An arginine just beyond a two-glycine turn marks this site on a DUF6894 family protein from Methylobacterium planeticum. The surface around it includes strands, loops and one face of a helix, and the binder is an antibody Fv. All structures and outcomes here come from a prediction model rather than measurement, so real binding may differ.

Target sequence: MPRYYFDLYAGGRTIRDDCGTELPDLKQAGERAIGALADHAQASSPNAPFAGSVTVRDADGGKLMTADMLLRSERRQA

Starting Fv: VH: QVQLVQSGSELKKPGASVKVSCKASEYTFTDFFINWVKQAPGQGFEWMGWIDIKTGISTYAQGFTGRFVFSLDTSVSTAYLQISSLKAEDTATYYCANFDYTRGDYWGQGTTVTVSS VL: DVVMTQTPPSLPVNPGEPASISCRSSQSLREILGGIFLHWYLQKPGQSPQLLIYKVSKRASGVPDRFSGSGSGTDFTLKISWVEAEDVGVYFCSQDQYFPQTFGGGTKLEIK

The two are predicted to dock like this:
């Protein structure tokens, strides 16, 4: 199986993936990238905005895709 | 390997402005954030926020949403912190930083801004 | 905001003796992708901070193995198995898991 590397850019920091993960294809790598963004967005304080991206790389360092997420929430008062 | 080099320390009067520079010495200015951190004399650190190098969009901590502006000049790989209407409580050492834990954090050497009448 | 409380604020130690610094977060730092984002810094006199330990227990490049970190939930510890003269400075924990990033108040390590 191909090995994919996931670099996260969110919350004022960069988390580079030195290990990688073997996955069957890029579709599953993309799903994992979206999951990573969701995990980091959930760690944010309630009502804080979230903006982040994950770059998926192959074993040669080639960039295969970027997943971006922008999340806003607003509590409405009765 | 990124090195962050900041501009020299400044002595200012209340009401003036200051612009601190933070130059990245080894990279095209892409793929990371520049954070700004305040350390008042004899005090701990206050995180001020970051600017996203890729988009140019700034995010500020709540206490820094007014007189503080982050900006970029990507042609010279430099980030800036501008503080307007300086007050005595702005006296501090200001650091720029890139938080990339796997490759090590990169902190500038700090720029001390002293505000006195 | 997540408040990071460090103890002790001052830590005098004889050379060669162990040291332990505690950091408590006001909210549990649960594991997310990439780990738990709790870090330790040393600011030596007159210097900018340098990263010692990232993500609870990982030593930054060039940091001696006499430095170790541990913890989970709200309680985290930095240990120095034996203190040397060059360890003098102020130690800070930080978290950047929850917005905004926050730092502990610091622990000043001094040689007795």
């Amino acid at each position: 199986m191909p090995r994919y590397y996931f670099d996260l850019y969110a919350g004022g920091r960069t988390i580079r993936d030195d290990c990688g993960t073997e996955l069957p294809d890029l579709k599953q790598a993309g799903e994992r990238a979206i999951g990573a963004l969701a995990d980091h967005a959930q760690a944010s304080s309630p009502n804080a905005p979230f903006a982040g991206s994950v770059t998926v790389r192959d074993a040669d360092g080639g960039k295969l895709m970027t997943a971006d997420m922008l999340l806003r929430s607003e509590r409405r008062q009765a | 390997q990124v090195q962050l080099v900041q501009s020299g320390s400044e002595l200012k009067k209340p009401g003036a402005s200051v612009k601190v520079s933070c130059k990245a010495s080894e990279y095209t200015f892409t793929d990371f954030f520049i954070n700004w951190v305040k350390q008042a004399p004899g005090q701990g650190f206050e995180w001020m926020g970051w600017i996203d190098i890729k988009t140019g969009i700034s995010t500020y901590a709540q206490g820094f949403t007014g007189r503080f502006v982050f900006s970029l000049d990507t042609s010279v790989s430099t980030a800036y912190l501008q503080i307007s209407s300086l007050k005595a409580e702005d006296t501090a050492t200001y650091y720029c930083a890139n938080f990339d834990y796997t490759r090590g954090d990169y902190w500038g050497q700090g720029t001390t801004v002293t505000v006195s009448s | 905001d997540v408040v990071m409380t460090q103890t002790p604020p001052s830590l005098p130690v004889n050379p060669g003796e162990p040291a332990s610094i505690s950091c408590r977060s006001s909210q549990s730092l649960r594991e997310i992708l990439g780990g738990i984002f709790l870090h330790w810094y040393l600011q030596k006199p007159g210097q900018s901070p340098q990263l010692l330990i990232y993500k609870v227990s990982k030593r930054a490049s060039g940091v001696p193995d006499r430095f170790s970190g541990s913890g989970s939930g709200t309680d985290f510890t930095l240990k120095i198995s034996w203190v040397e003269a060059e360890d003098v400075g102020v130690y800070f924990c930080s978290q950047d898991q929850y917005f905004p990033q926050t730092f502990g108040g610091g622990t000043k390590l001094e040689i007795k």

Numbering runs sequentially along each chain, not by an antibody scheme. Antibody residues are marked heavy-chain or light-chain, and all others belong to the target. At the outset, the heavy-chain loops cover the target from Tyr9 to Arg16, while the light-chain loops reach the helix around His40. Each variant is built on and compared with the reference, the best design so far, initially the starting Fv.

## Variant 1: Both sides of the site

Heavy-chain R103Y joins light-chain I32T, F37Q and D96E. The old residues contact, respectively, target Arg16, His40, both Ile15 and His40, and, faintly, Arg13.

Predicted binding is about unchanged, and the reference stays. Light-chain Glu96 forms a salt bridge with Arg13, and light-chain Thr32 hydrogen-bonds to His40. Light-chain Gln37 lacks the old ring's contact with His40, however, and other contacts slip, so gains and losses may cancel.

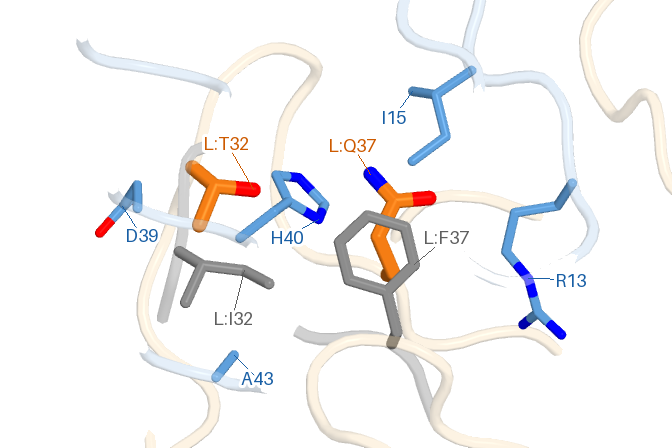
Light-chain I32T and F37Q near target Ile15, Asp39 and His40, with old side chains gray, new ones orange and target residues blue. Dashes in these pictures mark polar contacts in a single prediction; the description keeps to bonds found in a majority of the models.

## Variant 2: Heavy-chain 50

Heavy-chain W50H replaces a tryptophan in CDR-H2 that lies against target Gly11 and Gly12.

The calculation has no real preference, so tryptophan remains. Histidine touches both glycines too, suggesting that a smaller ring can cover this exposed backbone.

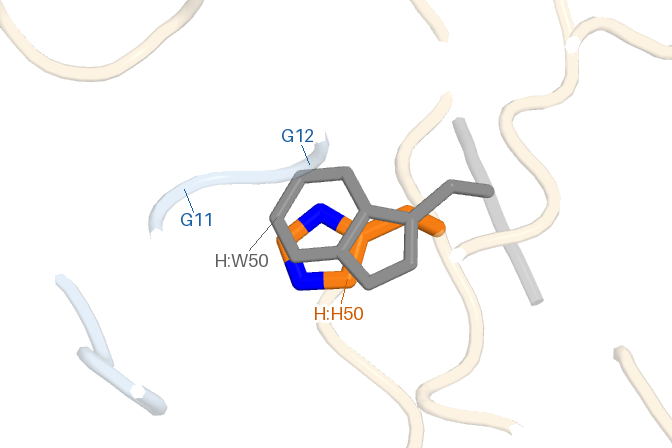
Heavy-chain W50H beside target Gly11 and Gly12.

## Variant 3: Light-chain 30

Light-chain R30K changes a CDR-L1 arginine that only grazes target Gln42.

By the model, binding is about as likely as before, and the reference holds. Lysine preserves the charge and finds no stable partner, as fits a peripheral position.

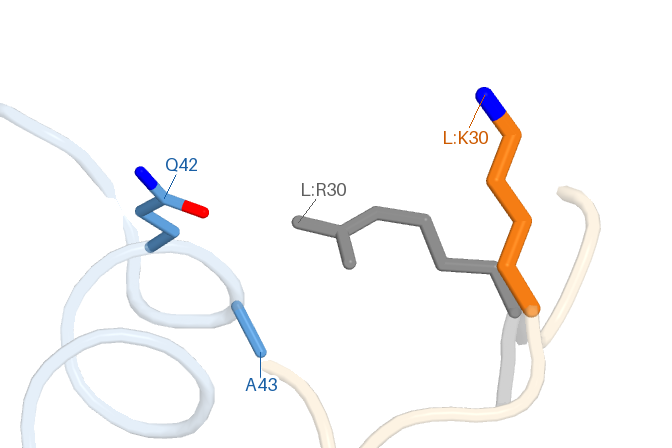
Light-chain R30K near target Gln42 and Ala43.

## Variant 4: Three loops

Heavy-chain D31N, D100P and Y101S accompany light-chain I32L. The originals touch target Tyr9, Thr14 and Arg16, Arg13, and His40, respectively, with heavy-chain Asp100 salt-bridging Arg16.

This variant is predicted to bind more weakly and is dropped. The model cannot place it reliably. Proline may distort CDR-H3 while serine removes a ring from Arg13, but neither effect is isolated.

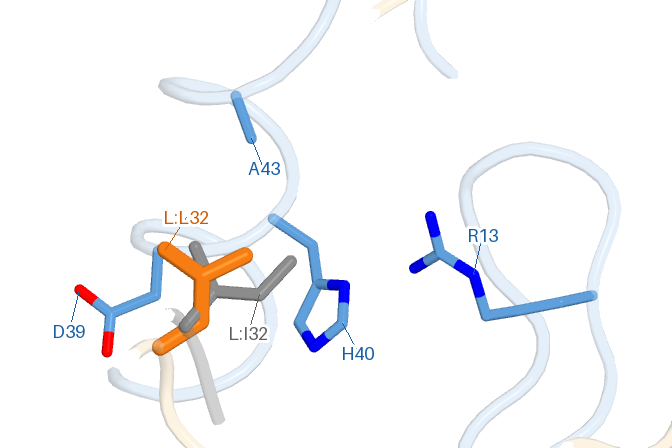
Light-chain I32L with target Arg13, Asp39, His40 and Ala43.

## Variant 5: The ring over the turn

Heavy-chain W50A removes the ring covering target Gly11 and Gly12.

The computed outcome is neutral, leaving the reference in place. Alanine hardly reaches Gly12, but heavy-chain Trp47 now meets Gly11, and light-chain Lys55 pairs with Asp18. Such adjustments may compensate; at this stage, the ring appears dispensable.

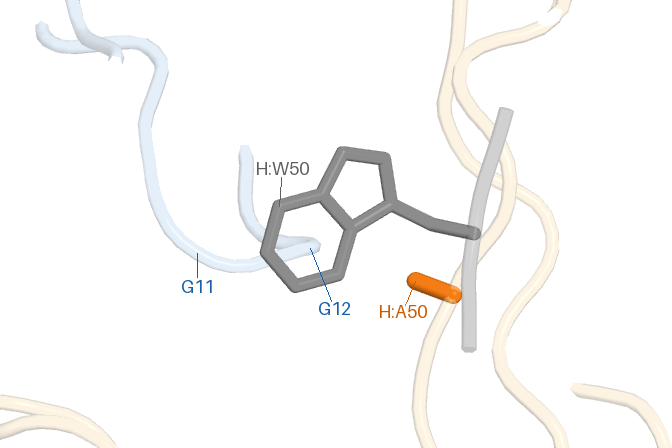
Heavy-chain W50A opposite target Gly11 and Gly12.

## Variant 6: Light-chain 99

Light-chain F99I replaces a CDR-L3 phenylalanine resting on target Ala48.

Predicted binding holds steady, and the substitution is not kept. Isoleucine contacts Gly11 and Phe50 instead, apparently trading one modest patch of packing for another.

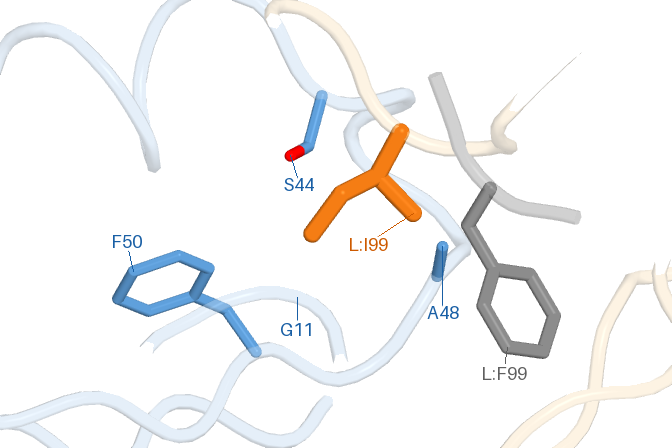
Light-chain F99I among target Gly11, Ser44, Ala48 and Phe50.

## Variant 7: Light-chain 98

Light-chain Y98H alters the neighboring tyrosine, which leans on target Ala43.

The model rates the two designs alike, so tyrosine stays. Histidine makes no lasting contact, which suggests that the packing on Ala43 contributes little.

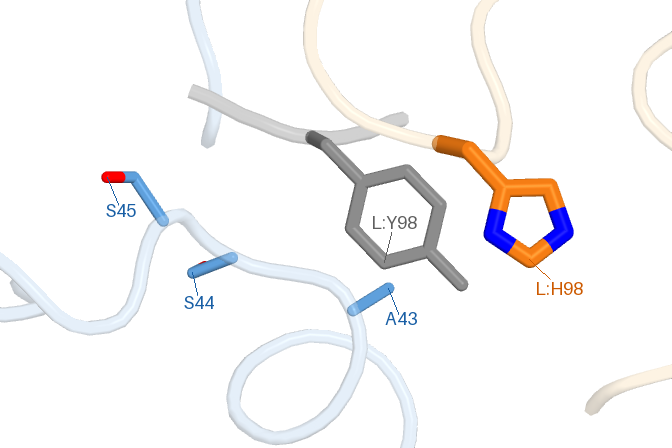
Light-chain Y98H near target Ala43, Ser44 and Ser45.

## Variant 8: Four hydrophobic positions

Heavy-chain F33S and W50Q come with light-chain L33K and F99L. The heavy-chain rings cover target Tyr9 through Arg13. Light-chain Leu33 touches Ala36 and hydrogen-bonds through its backbone to His40, while light-chain Phe99 meets Ala48.

The calculation strongly disfavors this set, which is discarded without a dependable pose. Heavy-chain 50 and light-chain 99 tolerate other substitutions, so suspicion falls on the lost heavy-chain Phe33 ring and the new charge at light-chain 33, though neither is tested alone.

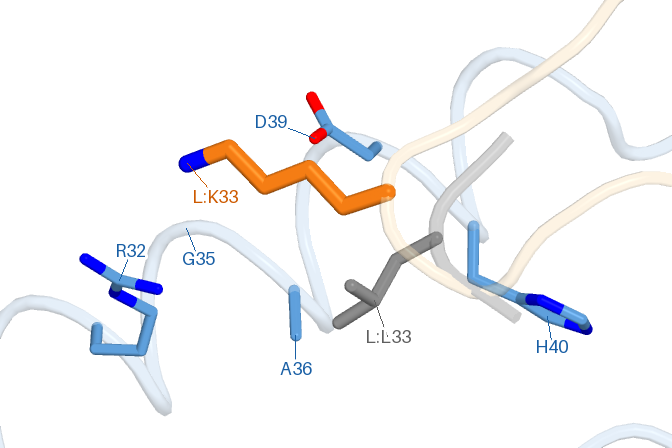
Light-chain L33K beside target Arg32, Ala36, Asp39 and His40.

## Variant 9: Light-chain 97

Light-chain Q97R replaces a CDR-L3 glutamine that merely brushes target Ala43.

The variant is predicted to bind far more tightly and becomes the reference. Arginine forms a salt bridge with Asp39 on the helix, probably because its long, positive side chain reaches a previously unpaired acid. CDR-L1 also resettles: light-chain Glu31 hydrogen-bonds to His40, despite lying near the like charge of Asp39, and the light-chain Ile32 backbone bonds to Asp39. These replace the light-chain Leu33 backbone bond to His40.

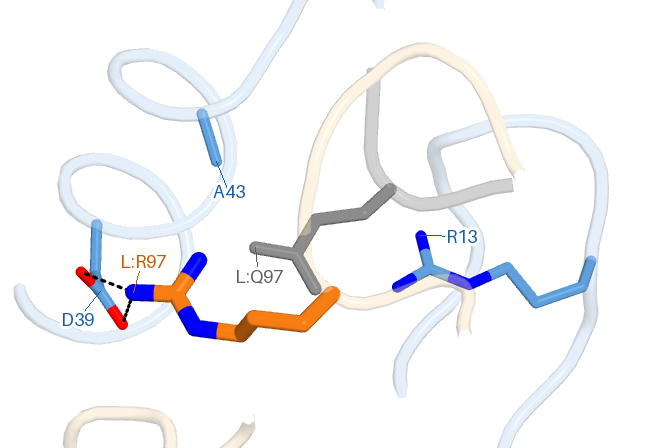
Light-chain Q97R with target Arg13, Asp39 and Ala43.

## Variant 10: CDR-H3 and CDR-L1

Heavy-chain F99N and R103L join light-chain L33A and F37Y. Heavy-chain Phe99 contacts target Arg13 and the Thr14 backbone, and heavy-chain Arg103 lies against Arg16. Light-chain Leu33 touches Phe6, Arg32 and Ala36, and light-chain Phe37 touches Arg13, Ile15 and His40.

By the model, this variant is much less likely to bind, so the reference stands. No trustworthy pose emerges. Reduced packing or a poorly accommodated tyrosine hydroxyl could be responsible, but the causes cannot be separated.

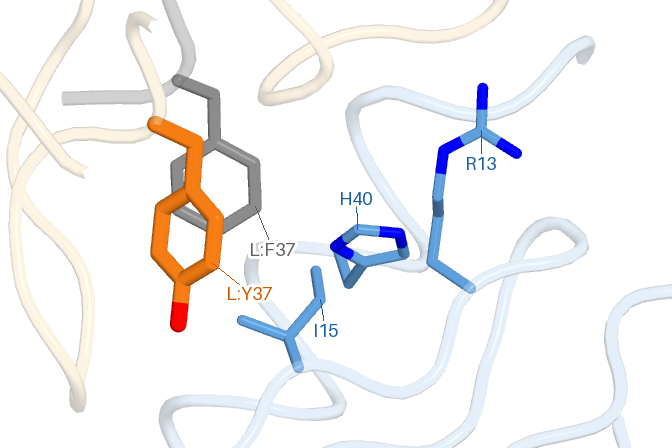
Light-chain F37Y among target Arg13, Ile15 and His40.

## Variant 11: Heavy-chain 55

Heavy-chain T55S trims a CDR-H2 threonine that has no consistent target contact.

The substitution is predicted to boost binding and is carried forward. Serine touches Leu70, heavy-chain Phe33 gains Ala51, and heavy-chain Trp50 gains Phe50 and Ala51. Removing a methyl group may let the loop settle closer, outweighing the loss of the salt bridge between heavy-chain Asp100 and Arg16.

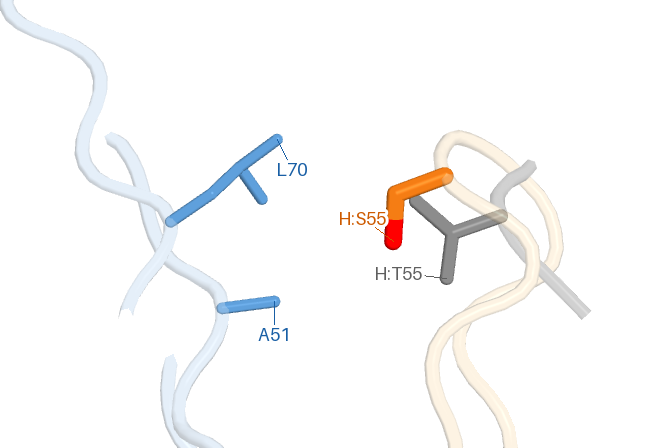
Heavy-chain T55S near target Ala51 and Leu70.

## Variant 12: Light-chain 32

Light-chain I32S replaces an isoleucine that contacts target Ala36 and Asp39 and bonds to the latter through its backbone.

Little changes in predicted binding, and isoleucine is retained. Serine keeps the backbone bond and adds a side-chain bond to Asp39, but loses Ala36. The polar gain may simply offset the lost packing.

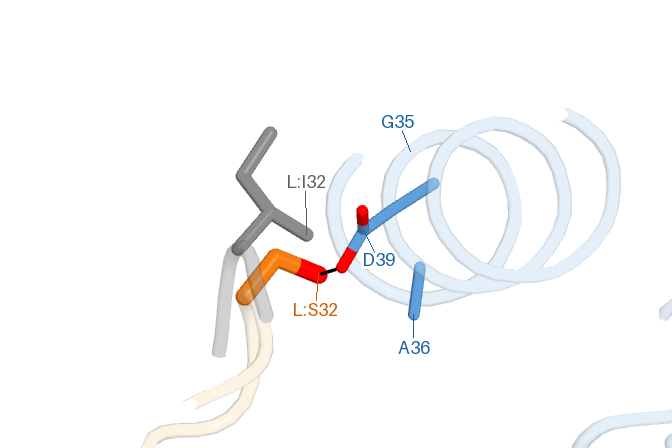
Light-chain I32S beside target Gly35, Ala36 and Asp39.

## Variant 13: Heavy-chain 57

Heavy-chain I57V shortens a CDR-H2 side chain lying against target Pro49, Leu70 and Arg72.

This is computed to be unfavorable and is not adopted. Valine holds none of those contacts steadily, and the neighboring packing on Phe50 and Ala51 disappears, although the Arg16 salt bridge returns. In this setting, the extra carbon may help seat the loop.

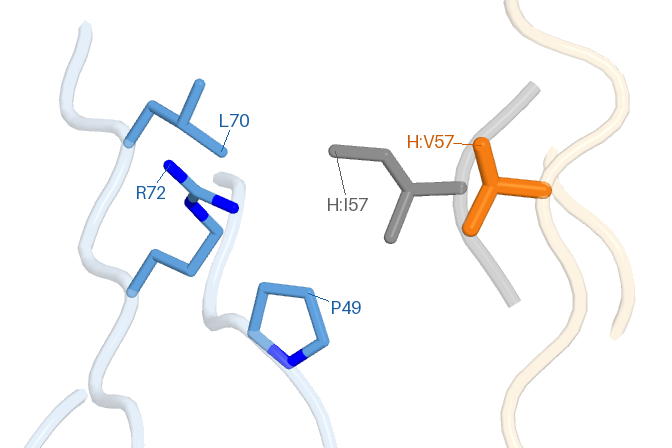
Heavy-chain I57V facing target Pro49, Leu70 and Arg72.

## Variant 14: Heavy-chain 102

Heavy-chain T102E changes a CDR-H3 threonine that touches target Arg16 and hydrogen-bonds to its backbone.

Glutamate is predicted to diminish binding, so the reference is unchanged. Both interactions survive, but the new carboxylate sits near Asp18, and packing on Phe50 and Ala51 is lost. Repulsion is a plausible cause: an acid placed beside Arg16 also meets its acidic neighbor.

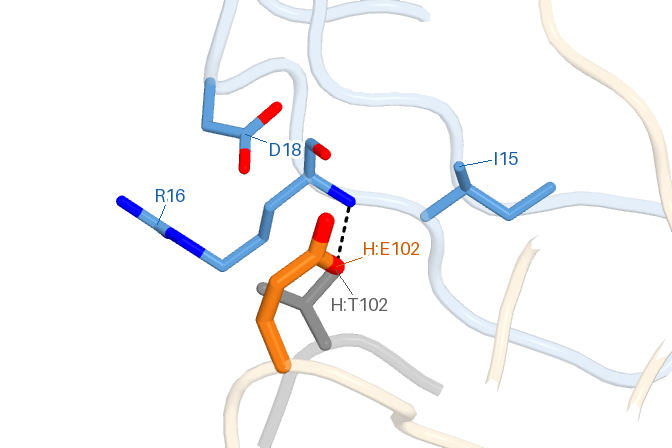
Heavy-chain T102E near target Ile15, Arg16 and Asp18.

## Variant 15: Around the turn and helix

Heavy-chain F33L, N35G and I57L accompany light-chain L33D. Heavy-chain Phe33 covers target Tyr9, Ala10, Gly12, Arg13 and Ala51, and heavy-chain Asn35 bonds to the Gly12 backbone. Heavy-chain Ile57 meets Pro49, Leu70 and Arg72, while light-chain Leu33 meets Arg32 and Ala36.

Binding is predicted to be far weaker, and the set is rejected. Its placement is uncertain. Losing a ring and a hydrogen bond at the turn while charging a packing position could all contribute.

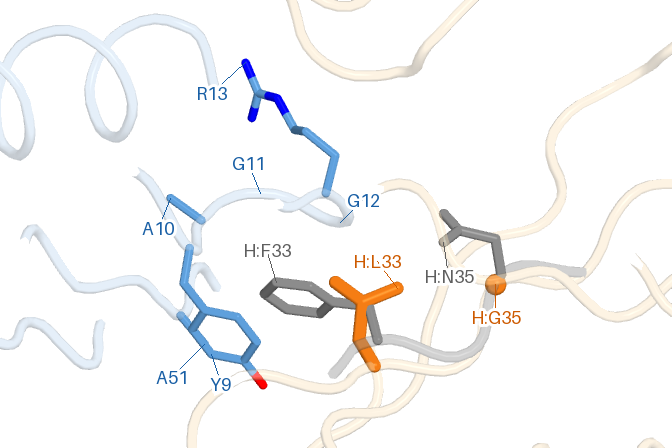
Heavy-chain F33L and N35G, overlaid on the earlier design's pose, with target Tyr9 through Arg13 and Ala51.

## Variant 16: CDR-H2, CDR-H3 and CDR-L3

Heavy-chain I57V, F99H and T102S join light-chain F99S. Heavy-chain Ile57 touches target Pro49, Leu70 and Arg72, heavy-chain Phe99 engages Arg13 and Thr14, and heavy-chain Thr102 engages Arg16. Light-chain Phe99 now contacts Ser44, Ser45 and Ala48, with a backbone bond to Ala43.

The calculation favors this combination, making it the reference. The bonds to the Thr14, Arg16 and Ala43 backbones persist, and light-chain Gln101 adds one to Gly11. Heavy-chain Val57 holds Pro49 and Leu70 here, unlike in variant 13, so its effect seems to depend on context. Smaller side chains may allow a closer fit despite some lost packing, but no single substitution can take the credit.

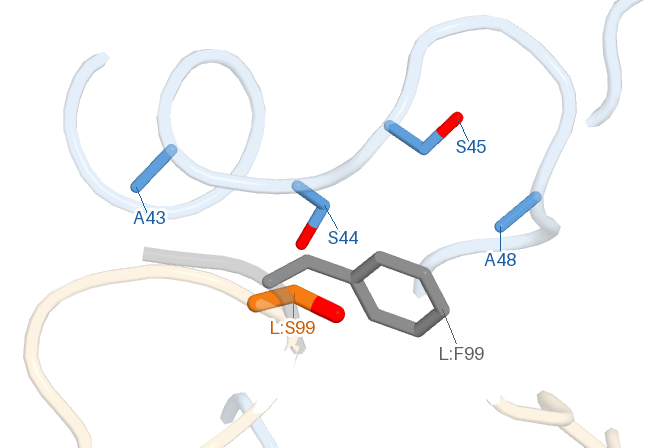
Light-chain F99S beside target Ala43, Ser44, Ser45 and Ala48.

## Variant 17: Light-chain 31

Light-chain E31Q neutralizes a glutamate that rests on and hydrogen-bonds to target His40, close to the like-charged Asp39.

The model finds this variant far less likely to bind, and glutamate stays. Glutamine bonds to both Asp39 and His40, so the local contacts do not explain the drop. Elsewhere, contacts with Leu8, Tyr9 and the Arg16 backbone vanish, though the Arg16 salt bridge returns. The charge may help position the loop, perhaps through nearby light-chain Arg97.

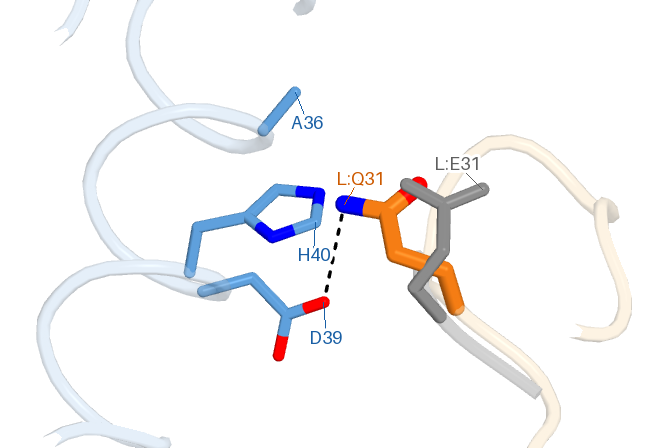
Light-chain E31Q with target Ala36, Asp39 and His40.

## Variant 18: Helix face and flanks

Heavy-chain T59P comes with light-chain I32F, L33M and D96N. Heavy-chain Thr59 bonds to the target Pro49 backbone. Light-chain Ile32 and Leu33 together cover Phe6, Arg32, Ala36 and Asp39, and light-chain Asp96 salt-bridges Arg13.

Predicted binding is essentially level, so the reference remains. Light-chain Phe32 extends to Arg32 and Gly35, and light-chain Met33 preserves leucine's contacts. The Arg13 salt bridge and the bonds to Pro49 and Gly11 are lost, possibly cancelling the added packing.

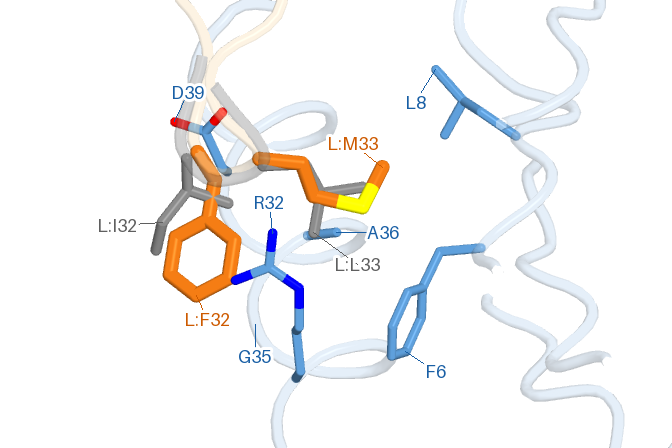
Light-chain I32F and L33M against target Phe6, Leu8, Arg32, Gly35, Ala36 and Asp39.

## What the predictions favor

The best design is variant 16, carrying heavy-chain T55S, I57V, F99H and T102S and light-chain Q97R and F99S. It is predicted to bind far more tightly than the starting Fv, and its interface is modelled with confidence.

Final Fv: VH: QVQLVQSGSELKKPGASVKVSCKASEYTFTDFFINWVKQAPGQGFEWMGWIDIKSGVSTYAQGFTGRFVFSLDTSVSTAYLQISSLKAEDTATYYCANHDYSRGDYWGQGTTVTVSS VL: DVVMTQTPPSLPVNPGEPASISCRSSQSLREILGGIFLHWYLQKPGQSPQLLIYKVSKRASGVPDRFSGSGSGTDFTLKISWVEAEDVGVYFCSQDRYSPQTFGGGTKLEIK

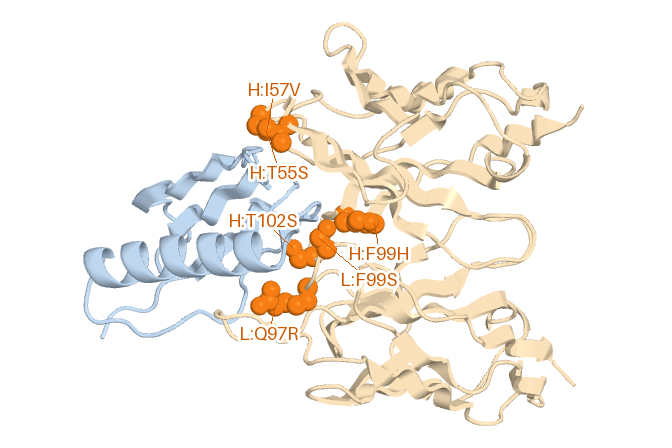
The final complex, with the target pale blue, the binder pale orange and side chains that differ from the start as orange spheres.

On the target helix, the predictions most clearly favor arginine at light-chain 97, paired with Asp39, and glutamate at light-chain 31, against His40. Light-chain 32 accepts varied side chains while its backbone bonds to Asp39.

Along the target's turn and strand, the favored design keeps heavy-chain Phe33 over Tyr9 to Arg13 and heavy-chain Asn35 bonded to Gly12. Rings at heavy-chain 99 and 101 and light-chain 37 surround Arg13, which pairs with light-chain Asp96, and CDR-H3 bonds to the Thr14 backbone. Light-chain 33 supplies hydrophobic packing on Phe6 and Ala36. Evidence for these choices comes from contacts and combined substitutions, so individual requirements are less certain.

At the flanks, the predictions favor serine at heavy-chain 55, a small hydroxyl side chain at heavy-chain 102, and a branched hydrophobic residue at heavy-chain 57 that stays on Pro49 and Leu70. They argue against an acid near Asp18, against neutralizing light-chain Glu31 merely because Asp39 is close, and against stripping several central packing residues at once.